# Variants of an antibody Fv against Darcynin 1

Target, Darcynin 1 from Pseudomonadota: MITVFVLLKTTREWLRLERSERNRIADTVLSTVLPDNKVTLRMFDAEAFTTKCTDVAMFEAEDMESFYFAIERLRDSELITKPYFEMVDIIPSLENGYKAFEKAS

Starting Fv: VH: QVQLVQSGAEVKKPGSSVKVSCKASGGNVVSDEIHWVRQAPGQGLEWMGEIVLFTGVTDYNQRFKGRVTITADESTSTAYMELSSLRSEDTAVYYCARERIFLTLFKINIWGQGTLVTVSS VL: DIVMTQTPLSLSVTPGQPASISCRSSQSLVYKLGITRLHWYLQKPGQSPQLLIYEGSNRYSGVPDRFSGSGSGTDFTLKISRVEAEDVGVYYCMQSFETPFTFGQGTKLEIK

Predicted structure:
């Protein structure tokens, strides 16, 4: 199980869309990016804490290959290619990684 | 701290129009939407419409069929709601409320203080 | 339009006792990834509405943990585990699944 944080920022193109179109695009993209339960997603707002991004997408994936397939689908989607969101950063993480390292030492 | 400050109470005659302002201050961001919600005395809440502050994109409740116009002045971070052809049943408190635009999250978390509009002859 | 039906329309509760408010929608409010477009607001006497619970079960910042939201699909519940005097007001559910956004009729909570 790996956790990857993807930092996203809205664009002017996203803000030009009506709510119904924003909803349709989000639904379409998320269905494509997450076709099964191998990768799950939680969204966090970040706008109050930073000017660098508006959304943090926390992906939890069974393994790196599952995440890689999900992120490739995201990069190819309208969300990124129009662009409606800017992909600011991708931050792979291990929960309690240092704690696990100490036990192995 | 983000605040929404609305214009003051108004008394109007039937058939006239009213324009209520809603100024966002204290950390406004380009991805804000402003919603308008009204409440007649002793009644529930009724959503009237929304506007994206930065782009001026709107959506309206069909119940108001061309009587409501929502506009924005992005340079002052102010949204406006104009209701025309006023009737006595339009007597209500009119609220503005803020939503931040995200990919999937939805939250209207900040409300203006309300503006009482009284329509009487 | 999505019709939101609240029950009961009023509650009279002894302080310290639990309260439960139901909200039913005319269609599913489930968004992608299991996110529910159902929210709960409290309007205290003479005040603007304030957000309590967003997206079905998430407590908004500063809301006491005695408030909880649950449910899925079309049936939702707001629970107050131990009612306090400050909880007096009208509770509304609201859907944001599609425009026009719609509210339930409101549930007035009073202290006995």
């Amino acid at each position: 199980m790996i956790t990857v944080f993807v930092l996203l920022k809205t664009t002017r193109e996203w803000l030009r869309l009506e709510r119904s179109e924003r909803n349709r695009i989000a639904d379409t993209v998320l269905s494509t990016v997450l076709p099964d339960n191998k990768v799950t997603l939680r969204m966090f707002d970040a706008e109050a804490f930073t000017t660098k991004c508006t959304d943090v997408a926390m992906f939890e994936a069974e393994d790196m290959e599952s995440f890689y397939f999900a992120i490739e689908r995201l990069r190819d989607s309208e969300l990124i290619t129009k662009p409606y969101f800017e992909m600011v950063d991708i931050i792979p993480s291990l929960e309690n990684g240092y704690k696990a390292f100490e036990k192995a030492s | 701290q983000v605040q929404l400050v609305q214009s003051g109470a108004e008394v109007k005659k039937p058939g006239s129009s009213v324009k209520v302002s809603c100024k966002a201050s204290g950390g406004n961001v380009v991805s804000d939407e402003i919603h308008w919600v009204r409440q007649a005395p002793g009644q529930g809440l009724e959503w009237m419409g929304e506007i994206v502050l930065f782009t001026g994109v709107t959506d309206y409740n069909q119940r108001f069929k061309g009587r409501v116009t929502i506009t924005a002045d992005e340079s002052t971070s102010t949204a406006y709601m104009e209701l025309s052809s006023l009737r006595s049943e339009d007597t209500a408190v009119y609220y503005c409320a803020r939503e931040r635009i995200f990919l999937t999250l939805f939250k209207i978390n900040i409300w203006g203080q309300g503006t009482l509009v009284t329509v009487s002859s | 339009d999505i019709v939101m039906t609240q029950t009961p329309l009023s509650l009279s509760v002894t302080p310290g006792q639990p309260a439960s408010i139901s909200c039913r929608s005319s269609q599913s409010l489930v968004y992608k990834l299991g996110i529910t477009r159902l929210h709960w607001y409290l309007q205290k006497p003479g005040q603007s509405p304030q957000l309590l619970i967003y997206e079905g079960s998430n407590r908004y910042s500063g809301v006491p943990d005695r408030f909880s939201g649950s449910g899925s699909g079309t049936d939702f519940t707001l629970k107050i585990s131990r009612v306090e005097a400050e909880d007096v007001g009208v509770y509304y559910c609201m859907q944001s699944f599609e425009t026009p956004f719609t509210f339930g009729q409101g549930t007035k909570l009073e202290i006995k």

The site combined a charged helical stretch (R12, R16, E18, R19, R22), hydrophobic residues from helices (W14, L15, A26, L30, L79) and strands (L41, M43, F44, F85), and the acidic residues D45, E47 and D55. Target residues are written without a prefix. Binder residues carry H: or L: for the heavy or light chain, and are numbered sequentially along each chain. All structures and outcomes were computed, and no affinity was measured. Each variant was compared with its parent, the best design at that point.

1. H:L103V + L:F101E reduced predicted binding. In the parent, H:L103 in CDR-H3 lay against W14, A26, M43, L79 and F85, with its backbone hydrogen-bonded to D55, while L:F101 in CDR-L3 rested on R19. The variant could not be placed reliably on the target. Valine may have been too short for the hydrophobic cluster, but the effects of the two changes could not be separated.

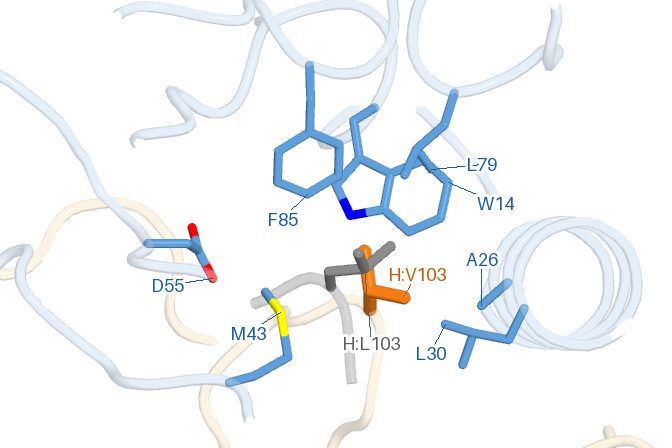
H:L103V is shown near W14, M43, L79 and F85, with the old side chain gray, the new one orange and target residues blue. Dashes in these pictures mark polar contacts in a single prediction; only those that persist from model to model count as bonds in the text.

2. H:E99D made the modelled interaction much weaker. The CDR-H3 glutamate had formed a salt bridge with R19, and no dependable structure emerged for the variant. Aspartate keeps the charge but is one methylene shorter, which suggests that reach mattered as well as charge.

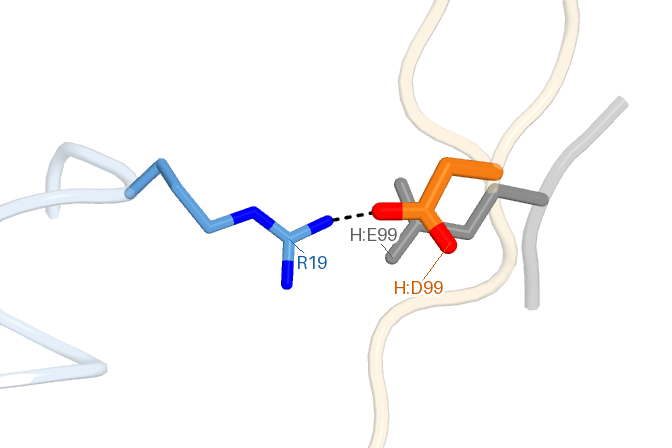
H:E99D is shown beside target R19.

3. H:L103Y lowered predicted affinity. The binding geometry was uncertain, so the tyrosine's contacts could not be assigned. A rigid ring with a polar hydroxyl plausibly suited the nonpolar surroundings of M43, L79 and F85 less well than leucine had.

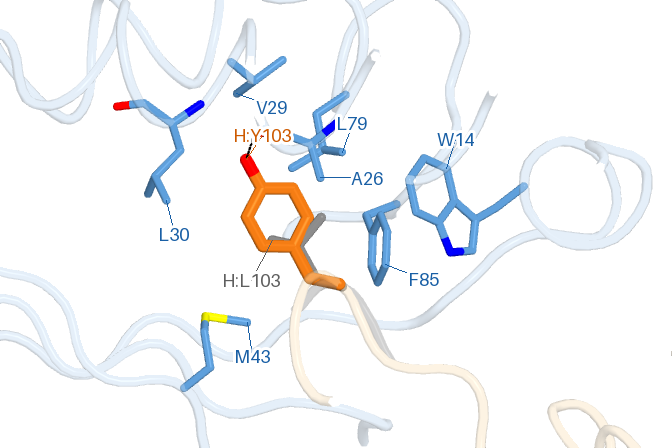
H:L103Y is shown among W14, A26, M43, L79 and F85.

4. H:S31I left predicted binding about unchanged. This CDR-H1 position exchanged a hydrogen bond to E47 for packing against L15 and E47. The nonpolar contact may have offset the lost polar one, and the starting design remained the parent.

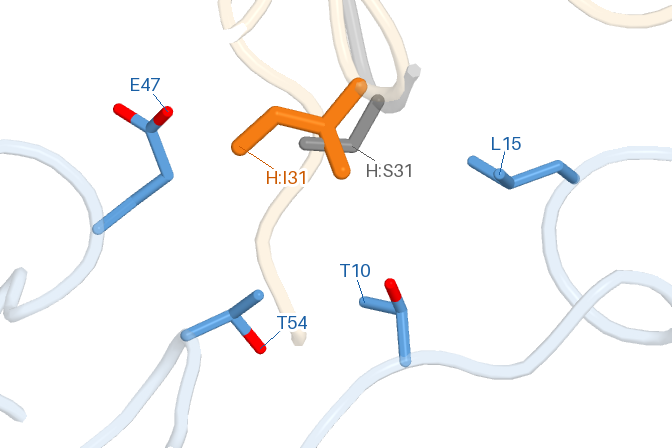
H:S31I is shown with T10, L15, E47 and T54.

5. H:F102M improved predicted binding and was carried forward. In CDR-H3, phenylalanine had lain against D45 and D55. Methionine kept the D45 contact, and the adjacent H:L103 now also reached L30. A flexible side chain may have let the loop settle more comfortably than the ring did.

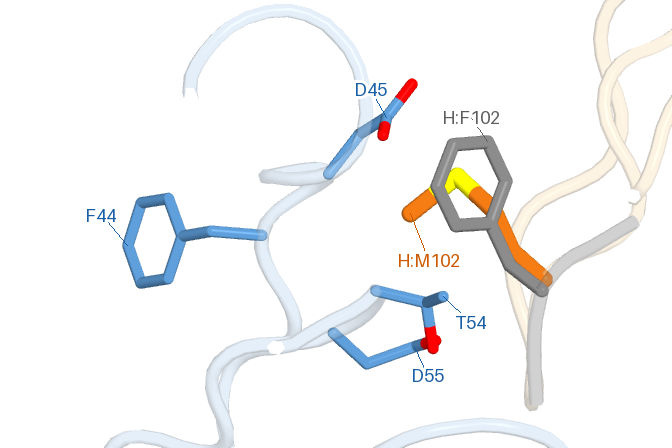
H:F102M is shown with F44, D45, T54 and D55.

6. With H:T104L, predicted affinity stayed about the same, and the change was not kept. The CDR-H3 threonine had touched M43, whereas leucine touched both M43 and L30. Extra hydrophobic contact here brought no evident benefit.

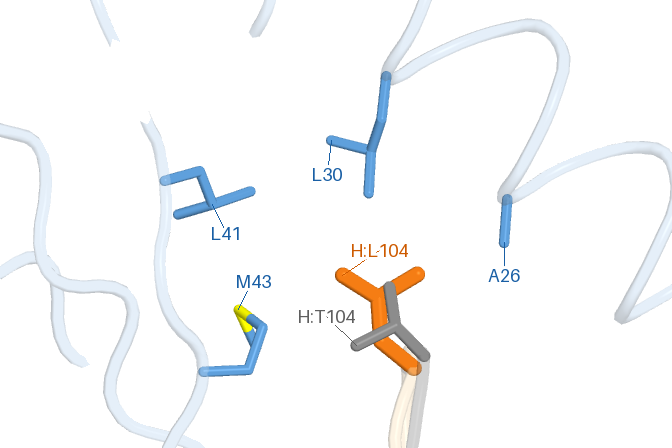
H:T104L is shown near A26, L30, L41 and M43.

7. H:M102F + L:F101L was predicted to bind far worse. The restored H:F102 still met D45, but L:L101 only grazed R19, and H:L103 lost L30. Hydrogen bonds appeared elsewhere to R19 and N23, while CDR-H2 lost some packing on L15 and E18. Undoing the change in variant 5 probably explained part of the decline. The rest may reflect removal of the light-chain ring, since a flat aromatic face suits packing against arginine.

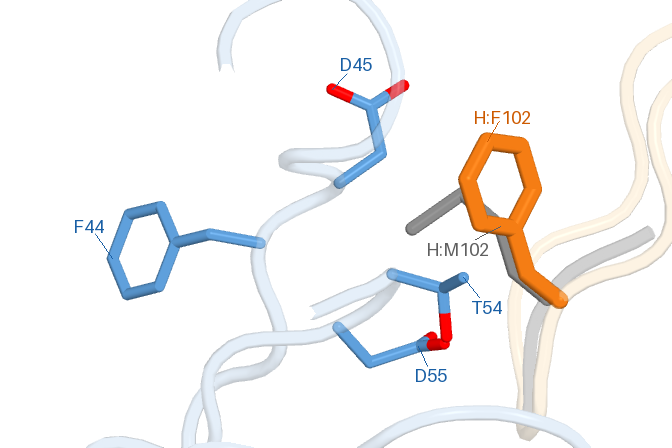
H:M102F is shown with F44, D45, T54 and D55.

8. H:L103F was expected to give a weaker binder. Phenylalanine retained all of leucine's partners and added V29, but H:T104 lost M43 and L:K32 lost D27, while H:M102 gained F44. The larger ring may have fitted only by displacing its neighbours.

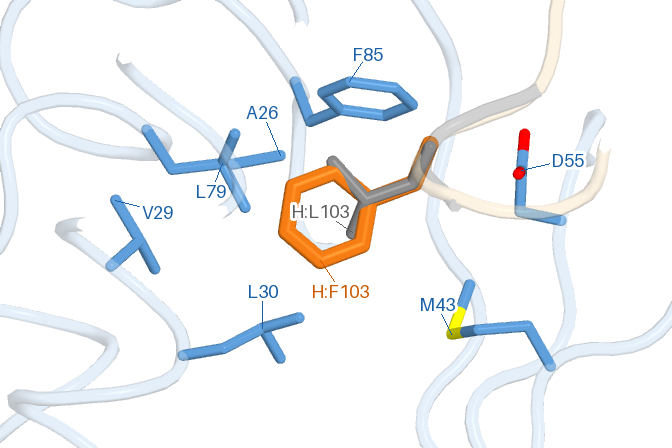
H:L103F is shown among A26, V29, L30, M43, L79 and F85.

9. H:T55N + L:L33K weakened the modelled interaction. In CDR-H2, threonine had hydrogen-bonded to the L15 backbone and packed against L15 and R16. Asparagine scarcely reached either, and H:V57 lost R16 and E18. In CDR-L1, lysine kept leucine's contacts with L30 and S31 and added hydrogen bonds involving D27 and L34. The loosening of CDR-H2 may have outweighed those gains, although neither change was tested alone.

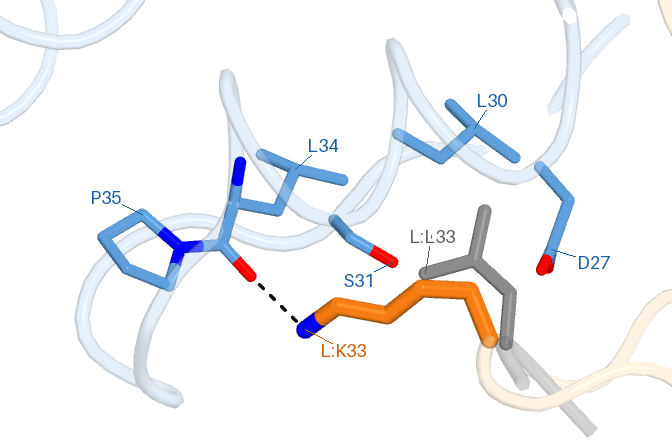
L:L33K is shown with D27, L30, S31 and L34.

10. H:L103W sharply reduced predicted binding. Tryptophan reached L8, V29 and L41, but gave up leucine's contact with W14 and its backbone hydrogen bond to D55. L:Y31 also lost its hold on N23. The bulky indole probably could not occupy the hydrophobic cluster without shifting the loop.

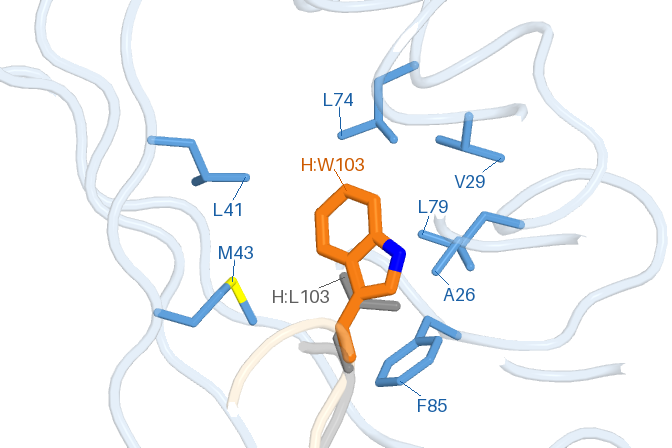
H:L103W is shown among A26, V29, L41, M43, L79 and F85.

11. L:K32N made no appreciable difference to predicted affinity and was not retained. Asparagine lay against D27 as lysine had, and H:M102 gained contact with F44. The positive charge at this CDR-L1 position therefore seemed to contribute little, despite the nearby acid.

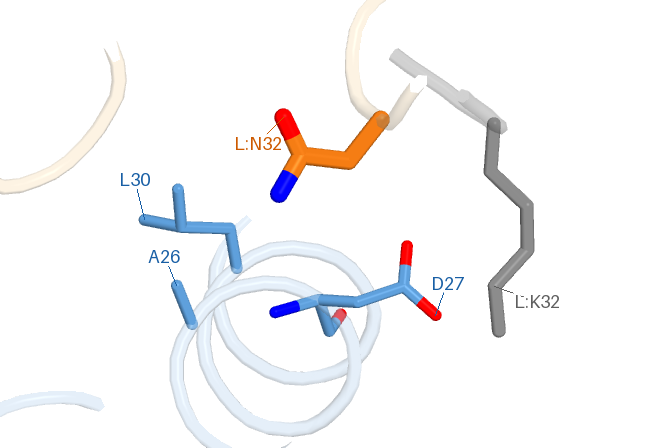
L:K32N is shown near A26, D27 and L30, with the old binder superimposed on the new pose.

12. H:V30D + H:F106I raised predicted affinity, and this variant became the parent. H:V30 had been marginally in contact with L15 and E47, and aspartate only brushed L15. H:F106 had rested on R19, which isoleucine hardly reached. Elsewhere, L:K32 gained a hydrogen bond to target S31 and L:L33 met L41, while H:L103 lost L30 and L:Y31 lost N23. These mixed shifts did not explain the gain, and neither change could be credited alone.

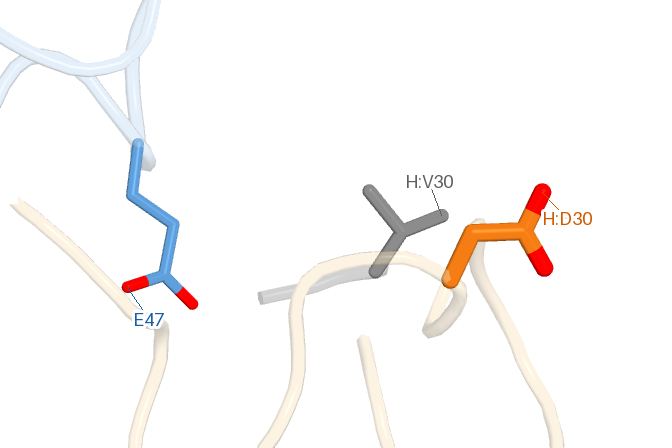
H:V30D is shown with target E47.

13. H:T104H was predicted to bind worse. Histidine kept threonine's contact with M43, reached F44 and hydrogen-bonded to D55, and H:R100 formed a salt bridge with E47. However, H:M102 lost D55 and H:L105 lost F44. Given that leucine had been tolerated here, the polar ring may have competed with its neighbours for the same target residues.

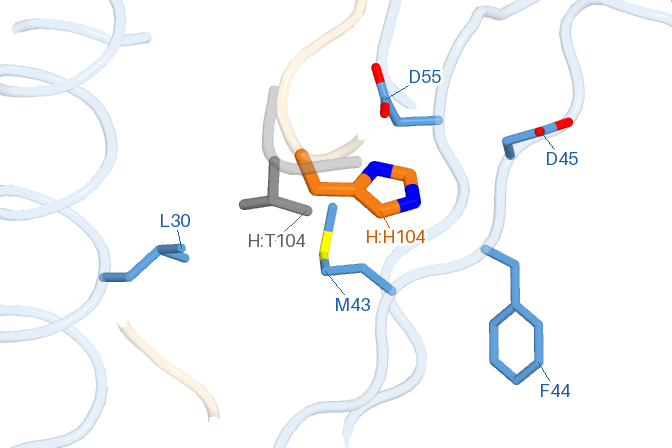
H:T104H is shown with M43, F44, D45 and D55.

14. L:K32I strengthened the modelled interaction and was carried forward. Lysine had contacted D27 and L30 and hydrogen-bonded to target S31. Isoleucine gave up that bond and packed against A26, D27 and L30. L:Y31 regained N23, and the H:M102 backbone formed a hydrogen bond to W14. Since asparagine had made no difference in an earlier parent, the benefit probably came from nonpolar packing on the helix more than from removing the charge.

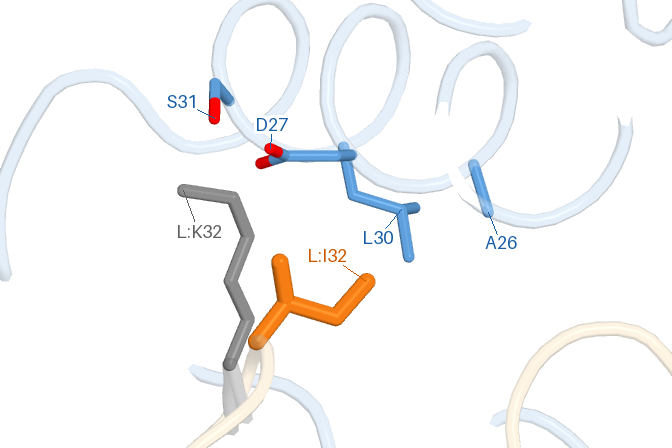
L:K32I is shown with A26, D27, L30 and S31.

15. H:F54A + H:T55V left predicted binding essentially unchanged, and the parent was retained. Alanine replaced the ring's packing on R12 and L15 with a backbone hydrogen bond to R12. Valine kept threonine's packing on L15 and R16 without its hydrogen bond. H:E74 gained a salt bridge with R12 as H:V52 lost L15, so gains and losses may have balanced.

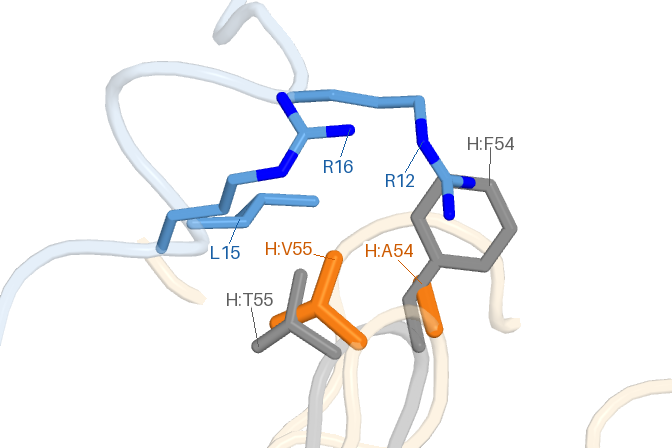
H:F54A + H:T55V is shown with R12, L15 and R16.

16. Predicted affinity was lower for H:I101L + H:L105F. H:L101 met L15 and R22 just as isoleucine had, and H:F105 extended from F44 to M43 and D45. Other CDR-H3 residues gained contact with E47, but H:L103 lost M43, H:M102 lost D55 and H:V52 lost L15. The pair appeared to reposition the loop unfavourably, with the share of each change unresolved.

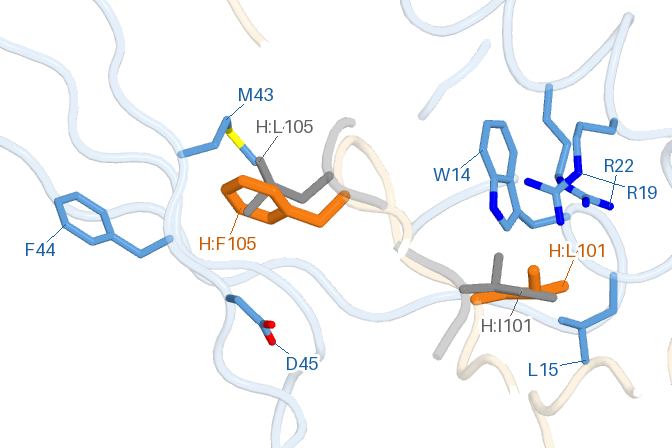
H:I101L + H:L105F is shown with L15, R22, M43, F44 and D45.

17. H:E50Q + L:L33Y was expected to be a weaker binder. Neutral glutamine lost the CDR-H2 salt bridge with R19. Tyrosine kept leucine's contact with L30, hydrogen-bonded to its backbone and exchanged L41 for L34, while L:I32 lost L30. The missing charge pair was a plausible cause, but the altered CDR-L1 packing could also have contributed.

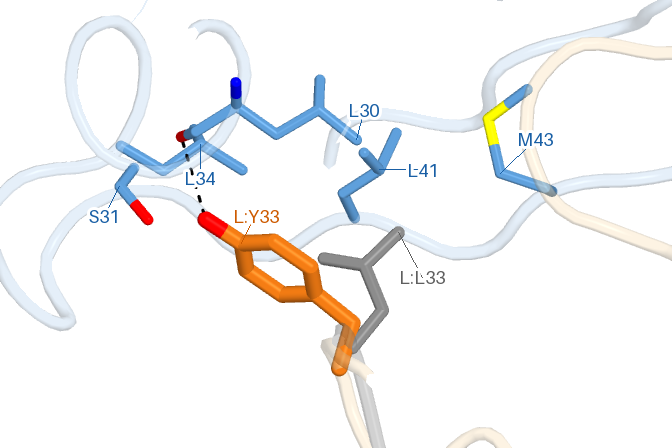
L:L33Y is shown with L30, S31, L34 and L41.

18. H:L103I reduced predicted binding. Isoleucine retained M43, F85 and the backbone hydrogen bond to D55, but no longer reached W14, A26 or L79. H:M102 also lost its bond to W14, and H:T104 lost M43. Because the two side chains are isomers, shape was the likely cause: isoleucine branches next to the backbone, whereas leucine carries its bulk farther out.

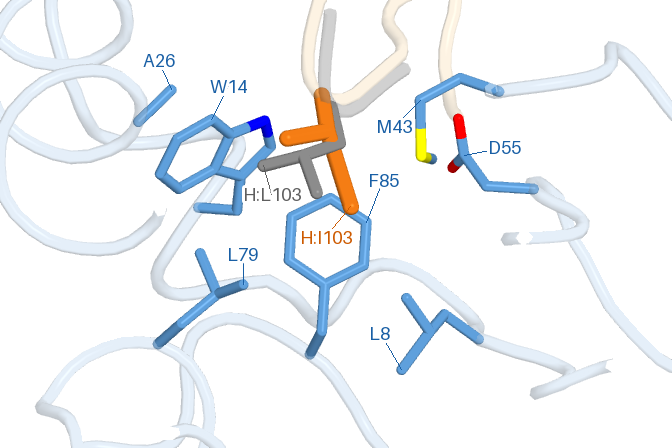
H:L103I is shown among W14, A26, M43, D55, L79 and F85.

The best design overall was variant 14, which carried H:V30D + H:F102M + H:F106I + L:K32I. It was predicted to bind far better than the starting Fv, and its interface was modelled with confidence.

Final Fv: VH: QVQLVQSGAEVKKPGSSVKVSCKASGGNVDSDEIHWVRQAPGQGLEWMGEIVLFTGVTDYNQRFKGRVTITADESTSTAYMELSSLRSEDTAVYYCARERIMLTLIKINIWGQGTLVTVSS VL: DIVMTQTPLSLSVTPGQPASISCRSSQSLVYILGITRLHWYLQKPGQSPQLLIYEGSNRYSGVPDRFSGSGSGTDFTLKISRVEAEDVGVYYCMQSFETPFTFGQGTKLEIK

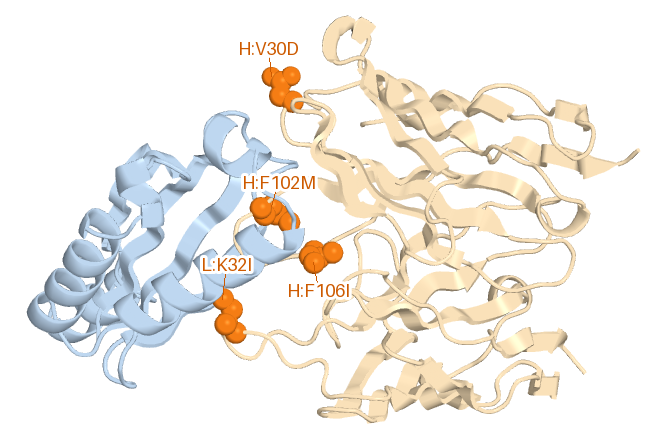
The final complex is shown with the target pale blue, the binder pale orange and the side chains that differ from the start as orange spheres.

Taken together, the predictions favoured a binder that seats leucine at H:103 among W14, A26, M43, L79 and F85, with its backbone bonded to D55. They also favoured acidic side chains around R19. Glutamate was strongly preferred to aspartate at H:99, while H:E50 was changed only in a pair and H:E33, which bridged to R19 and R22, was never varied. Flexible methionine was preferred to phenylalanine at H:102, and nonpolar isoleucine to lysine at L:32. H:D30 and H:I106 were supported only together, and the case for an aromatic ring at L:101 likewise rested on paired changes. H:31 and the H:54 and H:55 pair tolerated the small or branched nonpolar replacements tried.

The predictions argued against aromatic or beta-branched residues at H:103, histidine at H:104, and shortening or, less certainly, neutralising the acids facing R19. Larger side chains in CDR-H3 often gained contacts while their neighbours lost them, so a close fit of the whole loop appeared to matter more than added bulk.